Antibody Fv design against a Planctomycetia plasmid stabilization protein

The target is a plasmid stabilization protein from Planctomycetia: MNGRISKRRAAERDLVDVFHYYLSKKTLKTARGFLTQAEATFERLAKMPSLGTRYHLPGRDDVEVRYMPISRFRMYIVFYRPATDGVEILRVIHGARDIESLAGLHPG

The starting Fv, with heavy (HC) and light (LC) chains each numbered sequentially: VH: EVQLVESGGGLVQPGGSLRLSCAASGFTSLFVFTHWVRQAPGKGLEWVAYIYGEKQSPSYADSVKGRFTISADTSKNTAYLQMNSLRAEDTAVYYCARQNIKVSGGGAEYYWGQGTLVTVSS VL: DIQMTQSPSSLSASVGDRVTITCRASQSIGNYLAWYQQKPGKAPKLLIYSASSLQSGVPSRFSGSRSGTDFTLTISSLQPEDFATYYCQQDYSIFWTFGQGTKVEIK

Computed backbone of the complex, before any changes:
Amino acid sequence: MNGRISKRRAAERDLVDVFHYYLSKKTLKTARGFLTQAEATFERLAKMPSLGTRYHLPGRDDVEVRYMPISRFRMYIVFYRPATDGVEILRVIHGARDIESLAGLHPG
Amino acid sequence: EVQLVESGGGLVQPGGSLRLSCAASGFTSLFVFTHWVRQAPGKGLEWVAYIYGEKQSPSYADSVKGRFTISADTSKNTAYLQMNSLRAEDTAVYYCARQNIKVSGGGAEYYWGQGTLVTVSS
Amino acid sequence: DIQMTQSPSSLSASVGDRVTITCRASQSIGNYLAWYQQKPGKAPKLLIYSASSLQSGVPSRFSGSRSGTDFTLTISSLQPEDFATYYCQQDYSIFWTFGQGTKVEIK
């Protein structure tokens, strides 16, 4: 029942950036906990790709982008798209950022 | 395939400066933490500094803070250690090491260079 | 700082002996501990990562284990090429710390 999880390079960079942020506070337990909870969230989305909220891209109703907070790290939002046998993780972004100005949310 | 080559070691007087380089080849990832680790003659390993090259975010051991500066040029796949106000106790072989963080599970891969000798002596 | 206390500082052993080296962390670090082998004039070589996982290309006579904050490197049957200095290293923090090393000598 577990679908595939693929991550765009921008999403992998986002994950390592957050990991490093928590390391800069000498809180490795939290940093590794973030990656664990992120992966657990991705696994839930891969099982149920429609679970997140539809994110509407201006002028691109033909593209399905969804979002969901990361479990236990709800200030970080996963942006993903459903894929044939799972999900593609597009970005992992702090919810206080200007999400619409960020590169990498648009398909292609 | 992955290689790290340190250079820039040599003999220097106390109070002097040296710049070490760590050139990497065979790496394709931008998600690399570069560390400097030193080993004084006959002694154990001592961590010196790291940098997360993508963000140019350095940190230092207390023993070198304020005297050493780590930097990275990601376009050249090279990290640098600028060492100022050198002291005799800085005499060591300096290794660079690269740490890749696996985003799934948080594990790490480590790669080490062969080291470059710094001697601080009158 | 996370201090790593390694023992013994040196030991003498014969080829074929079982060798055990211990390392204690000053706080809980989970399984985030590595073991390295270092020969004179060479860089450290990773043997064990995550406390007990064998690095690719490392002989199966090397093993690692954890009990709480105590970590053990075991060489089940010492070979001539195993005479070296061994270090533990915590990678729980990005601010690495190493044990002081254990020199394994012949006889």
């Amino acid at each position: 029942m577990n679908g595939r999880i693929s991550k765009r390079r921008a999403a992998e960079r986002d994950l390592v950036d957050v990991f490093h942020y928590y390391l800069s506070k000498k809180t490795l337990k939290t940093a590794r906990g973030f990656l664990t909870q992120a992966e657990a969230t991705f696994e839930r989305l891969a099982k149920m790709p429609s679970l997140g909220t539809r994110y509407h891209l201006p002028g691109r109703d033909d593209v399905e982008v969804r979002y969901m907070p990361i479990s236990r790290f709800r200030m970080y939002i996963v942006f993903y798209r459903p894929a044939t046998d799972g999900v593609e993780i597009l970005r992992v972004i702090h919810g206080a950022r200007d999400i619409e100005s960020l590169a990498g949310l648009h398909p292609g | 395939e992955v290689q790290l080559v340190e250079s820039g070691g040599g003999l220097v007087q106390p109070g002097g400066s040296l710049r070490l380089s760590c050139a990497a080849s065979g790496f394709t990832s931008l998600f690399v933490f570069t560390h400097w680790v030193r080993q004084a003659p006959g002694k154990g390993l001592e961590w010196v500094a790291y940098i997360y090259g993508e963000k140019q975010s350095p940190s230092y051991a207390d023993s070198v803070k304020g005297r050493f500066t780590i930097s990275a040029d990601t376009s050249k796949n090279t990290a640098y250690l600028q060492m100022n106000s050198l002291r005799a106790e800085d005499t060591a072989v300096y290794y660079c090491a690269r740490q890749n963080i696996k985003v799934s599970g948080g594990g790490a891969e480590y790669y080490w260079g062969q080291g470059t000798l710094v001697t601080v002596s009158s | 700082d996370i201090q790593m206390t390694q023992s013994p500082s040196s030991l003498s052993a014969s080829v074929g002996d079982r060798v055990t080296i211990t390392c204690r962390a000053s706080q809980s670090i989970g399984n985030y501990l590595a073991w390295y082998q270092q020969k004179p004039g060479k860089a450290p070589k990773l043997l064990i990562y995550s406390a007990s996982s064998l690095q690719s290309g490392v002989p199966s006579r090397f093993s690692g284990s954890r009990s709480g904050t105590d970590f053990t490197l075991t060489i089940s049957s010492l070979q001539p090429e195993d005479f070296a200095t061994y270090y533990c290293q915590q990678d729980y923090s990005i601010f690495w710390t190493f044990g002081q090393g254990t020199k394994v000598e012949i006889k």

All structures and binding effects here are computed estimates that only experiments could confirm.

The first step made LC Y32R/S93Y, in CDR-L1 and CDR-L3, and predicted binding favored the parent, the starting design. Neither molecule had a reliable placement on the target, so contacts could not explain the difference.

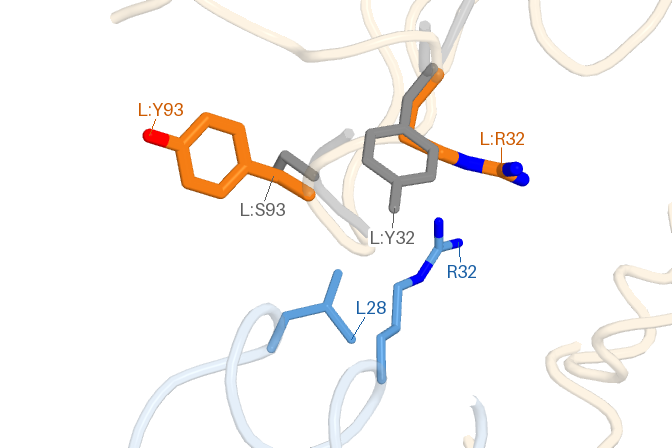
LC Y32R/S93Y near target L28 and R32, with old side chains in gray, new ones in orange and target residues in blue. Each close-up shows one of several predicted models, with close polar atoms joined by dashes; a bond that most other predictions lack is treated as absent in the text.

HC S29W/Y50S, in CDR-H1 and CDR-H2, was predicted to be about equivalent to the parent. One aromatic ring was added and another removed, but the binding geometry remained unresolved, and the parent stayed.

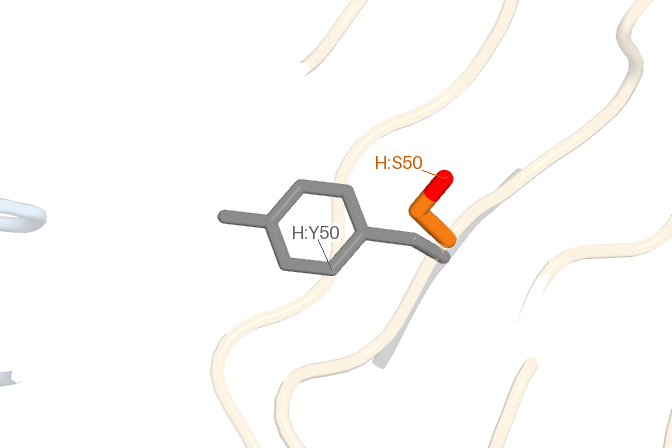
HC Y50S, with no target residue close enough to draw.

Per the model, HC F31M/Y52P probably lowered affinity. It removed aromatic rings from CDR-H1 and CDR-H2, again without a dependable placement to interpret, and was dropped.

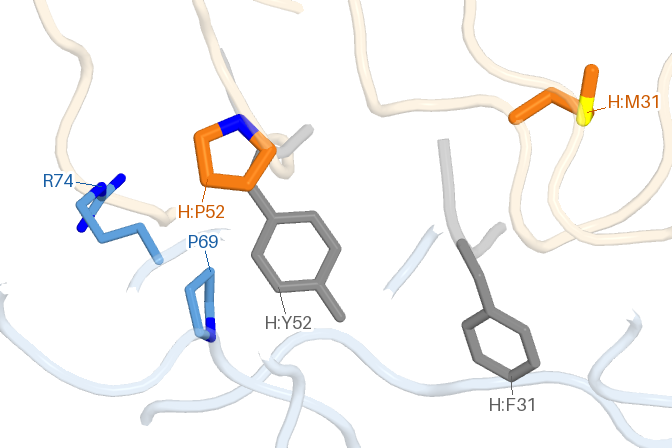
HC F31M/Y52P with target P69 and R74.

With HC E54R in CDR-H2, the predicted advantage went to the variant, which became the parent. The complex now had a defined arrangement, in which the arginine formed a salt bridge with target D17 and lay against R13 despite their like charges. Replacing an acid with a base plausibly suited the neighborhood of D17.

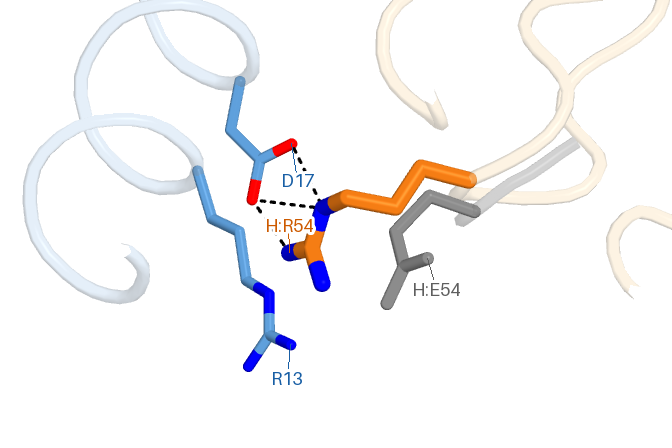
HC E54R with target R13 and D17.

HC Y110F, in CDR-H3, was modelled as stronger than the parent and was kept. Neither ring touched the target consistently, so the contacts left the benefit of removing the hydroxyl unexplained.

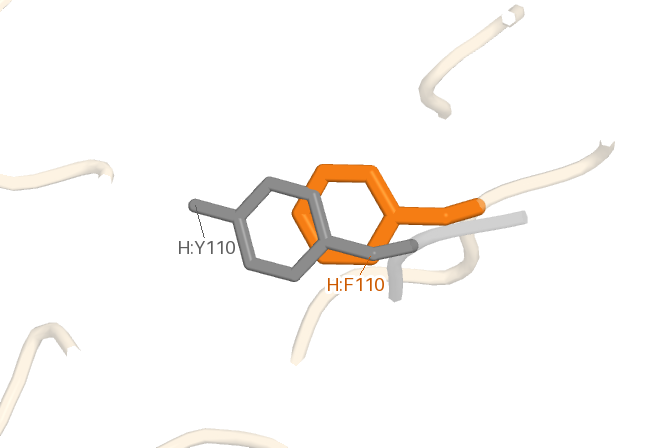
HC Y110F, with no target residue within drawing range.

According to the model, HC V103L in CDR-H3 left affinity about unchanged. Valine had rested against target K7 and L15, whereas leucine reached E12, L15, V16 and L35. LC Y32 meanwhile lost its packing against target R32, perhaps offsetting the added hydrophobic contact. Valine was retained.

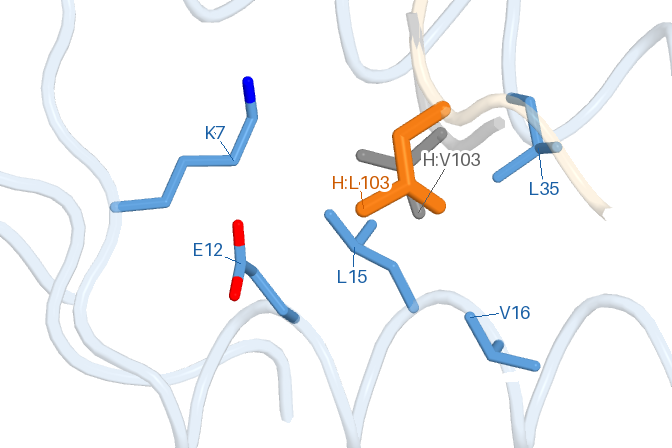
HC V103L with target K7, E12, L15, V16 and L35.

The next step combined HC Y52W with LC Y92S, and the parent held the predicted advantage. HC Y52 had lain against target V16, D17 and H20, hydrogen bonding to D17; tryptophan traded D17 for F19. In CDR-L3, Y92 had contacted target T27 and formed a backbone hydrogen bond with L28, while serine only grazed L28 and K29. The binder shifted, bringing HC L30 and F31 onto the target but taking HC F33 and Y50 off H20. Either substitution could have been responsible, and neither was kept.

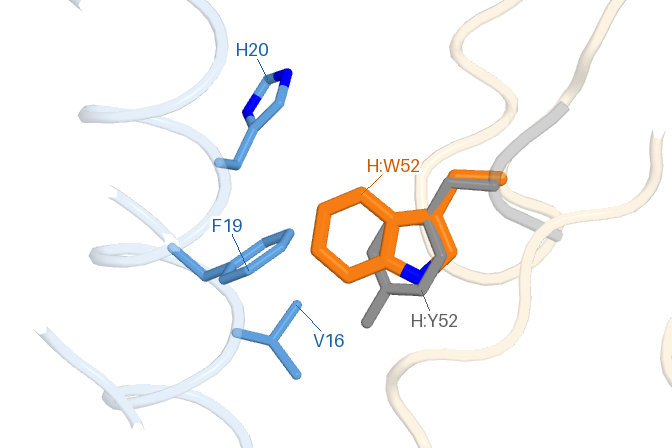
HC Y52W with target V16, F19 and H20.

LC I94L, in CDR-L3, was computed to be roughly equivalent to the parent and was set aside. Leucine kept the contact with target L23 and added F19, which HC F33 lost. New hydrogen bonds to target K7 and R32 came with lost packing at T27 and L28, suggesting that contacts were merely redistributed.

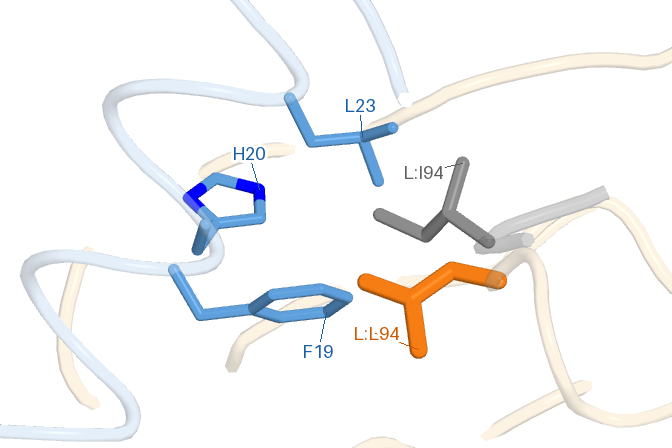
LC I94L with target F19, H20 and L23.

Per the model, HC Y52F with LC G30E probably boosted affinity, and both were carried forward. Phenylalanine gave up the hydrogen bond to target D17 and sat against V16, F19 and H20. In CDR-L1, where glycine had made no lasting contact, glutamate formed a salt bridge with target K29. The binder shifted, with HC L30 gaining V16, HC F31 gaining L15 and F19, and HC F33 and Y50 leaving H20. Similar changes had accompanied Y52W, so the salt bridge was an attractive explanation, but neither substitution was tested alone.

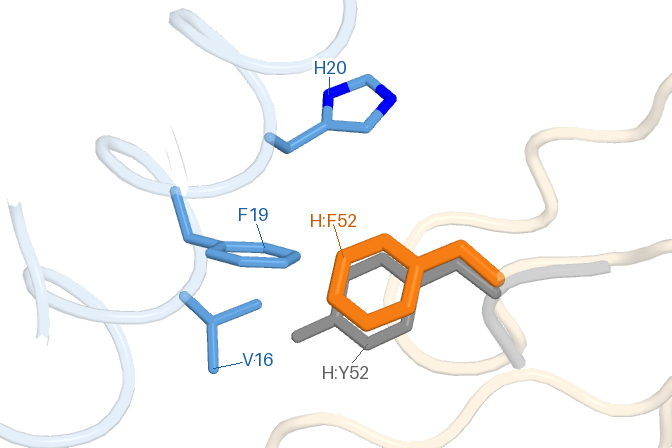
HC Y52F with target V16, F19 and H20.

For HC F52L/S57E, both in CDR-H2, predicted binding favored the parent by a wide margin. Leucine kept target F19 and H20 but lost V16, and glutamate still touched H20 without serine's hydrogen bond. Reduced hydrophobic coverage and the missing bond may both have contributed. The pair was discarded.

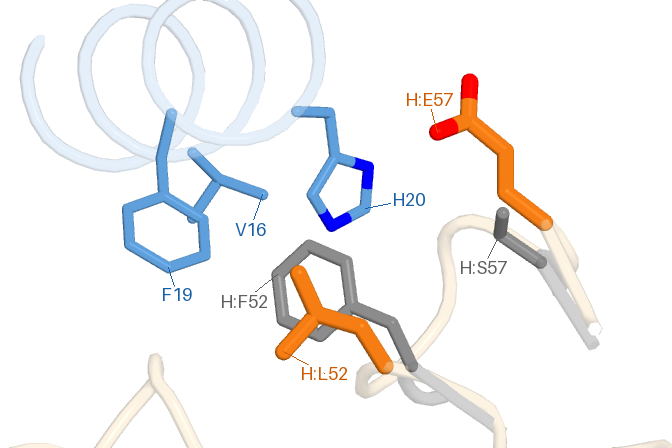
HC F52L/S57E with target V16, F19 and H20.

HC K55Y, in the same loop, was predicted to be weaker and was also dropped. Both residues lay against target V16 and H20, but tyrosine replaced the salt bridge to D17 with hydrogen bonds, including to its backbone. HC R54 came close to the like-charged target R13, while HC S57 lost packing on H20 and LC I94 on L23. Neutral hydrogen bonds were apparently a poor replacement for the charge pair.

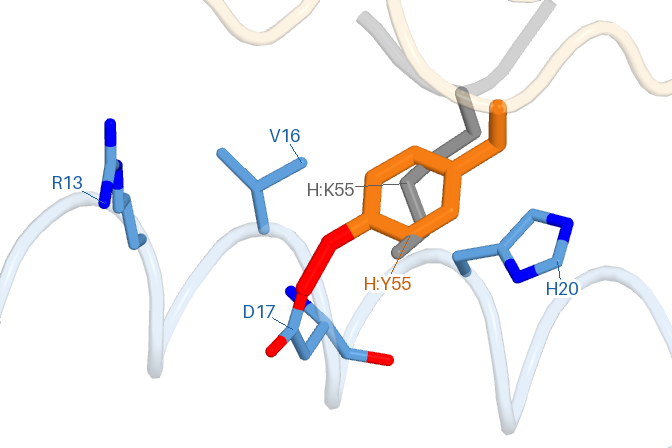
HC K55Y with target R13, V16, D17 and H20.

The model indicated that HC V103M probably raised affinity, and it joined the parent. By this stage valine touched target E39 and made a backbone hydrogen bond with T36. Methionine lost that bond but kept E39 and reached L15 and L35, although HC I101 came off R32. Its long, flexible chain may have fitted this hydrophobic patch well. Leucine had reached L15 and L35 without benefit, but before the binder shifted, so the two were not directly comparable.

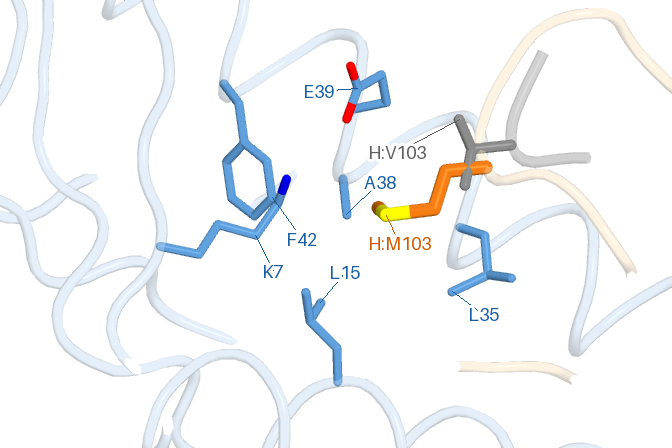
HC V103M with target K7, L15, L35, A38, E39 and F42.

HC I101D, in CDR-H3, tied with the parent in predicted binding and was not adopted. Isoleucine had only brushed target F19, L28, R32 and L35; aspartate formed a salt bridge with R32. HC M103 gained target F42 while HC L30 lost V16. The cost of desolvating a charge near hydrophobic residues may have cancelled the bridge's benefit.

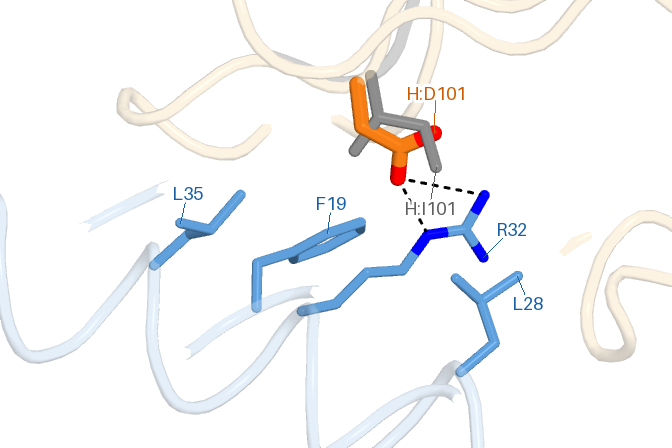
HC I101D with target F19, L28, R32 and L35.

HC G105T/A108S, also in CDR-H3, was computed to be stronger and became the parent. Threonine lightly touched target T36 where glycine had made no consistent contact, and serine turned alanine's glancing contact with R32 into a hydrogen bond. Backbone hydrogen bonds to R32 also appeared from HC G106 and LC Y92. This network plausibly explained the gain, though the substitutions were not separated.

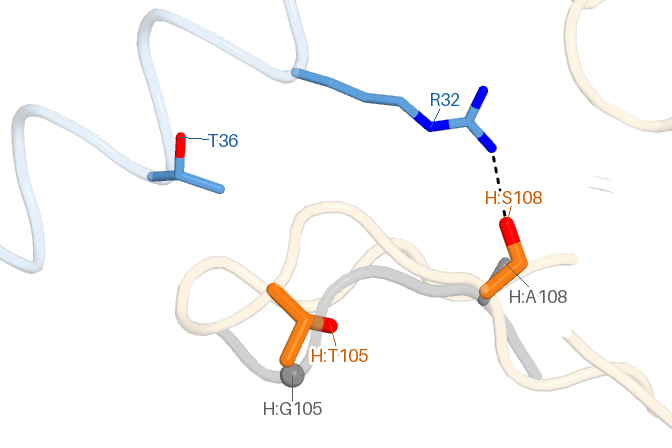
HC G105T/A108S with target R32 and T36.

Per the model, HC F31V/S108G probably lowered affinity sharply, and the parent was retained. HC F31 had spanned target L15, V16, F19 and L35, whereas valine reached only F19. Glycine lost the hydrogen bond to R32, and HC I101 came away from L28. Hydrophobic and polar contacts were stripped together, so their shares of the loss were unknown.

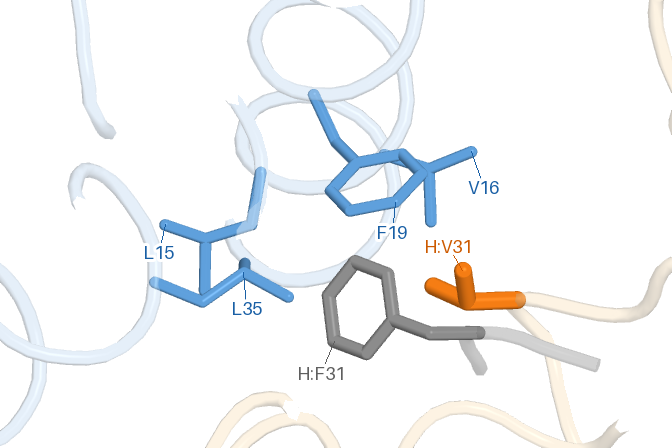
HC F31V with target L15, V16, F19 and L35.

The best design carried HC Y52F/E54R/V103M/G105T/A108S/Y110F and LC G30E, with a confidently modelled interface and far better predicted binding than the start: VH: EVQLVESGGGLVQPGGSLRLSCAASGFTSLFVFTHWVRQAPGKGLEWVAYIFGRKQSPSYADSVKGRFTISADTSKNTAYLQMNSLRAEDTAVYYCARQNIKMSTGGSEFYWGQGTLVTVSS VL: DIQMTQSPSSLSASVGDRVTITCRASQSIENYLAWYQQKPGKAPKLLIYSASSLQSGVPSRFSGSRSGTDFTLTISSLQPEDFATYYCQQDYSIFWTFGQGTKVEIK

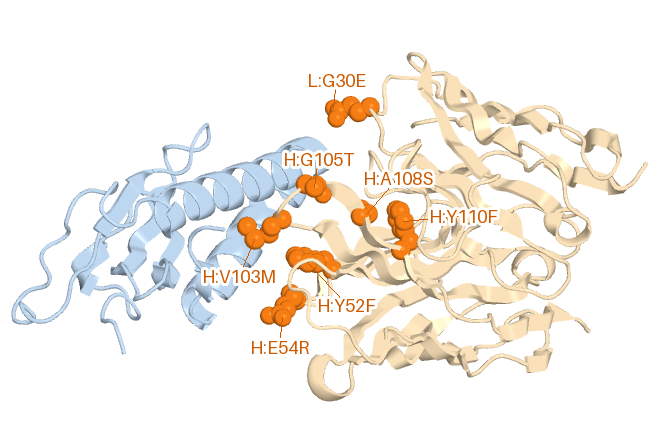
The final complex, with the target in pale blue, the binder in pale orange and side chains changed from the start as orange spheres.

Overall, the predictions favored hydrophobic coverage of the target's helical face: an aromatic ring at HC 31 over L15, V16, F19 and L35, another at HC 52 over V16, F19 and H20, and methionine at HC 103 against L15, L35, A38 and E39. HC L30, F33 and I101 and LC I94 extended this coverage to target E12, L23 and L28.

Around that patch, they favored complementary polar groups: lysine at HC 55 for target D17, glutamate at LC 30 for K29, and serines at HC 57 and 108 for H20 and R32. Target R32 was also held by a salt bridge from LC D91 and by backbone hydrogen bonds. Arginine was preferred to glutamate at HC 54, although it ended up touching only target V16.

The predictions argued against replacing HC K55 with tyrosine and, on evidence from paired substitutions only, against shrinking the rings at HC 31 and 52 or losing those serines. Another acid aimed at target R32 brought no predicted gain.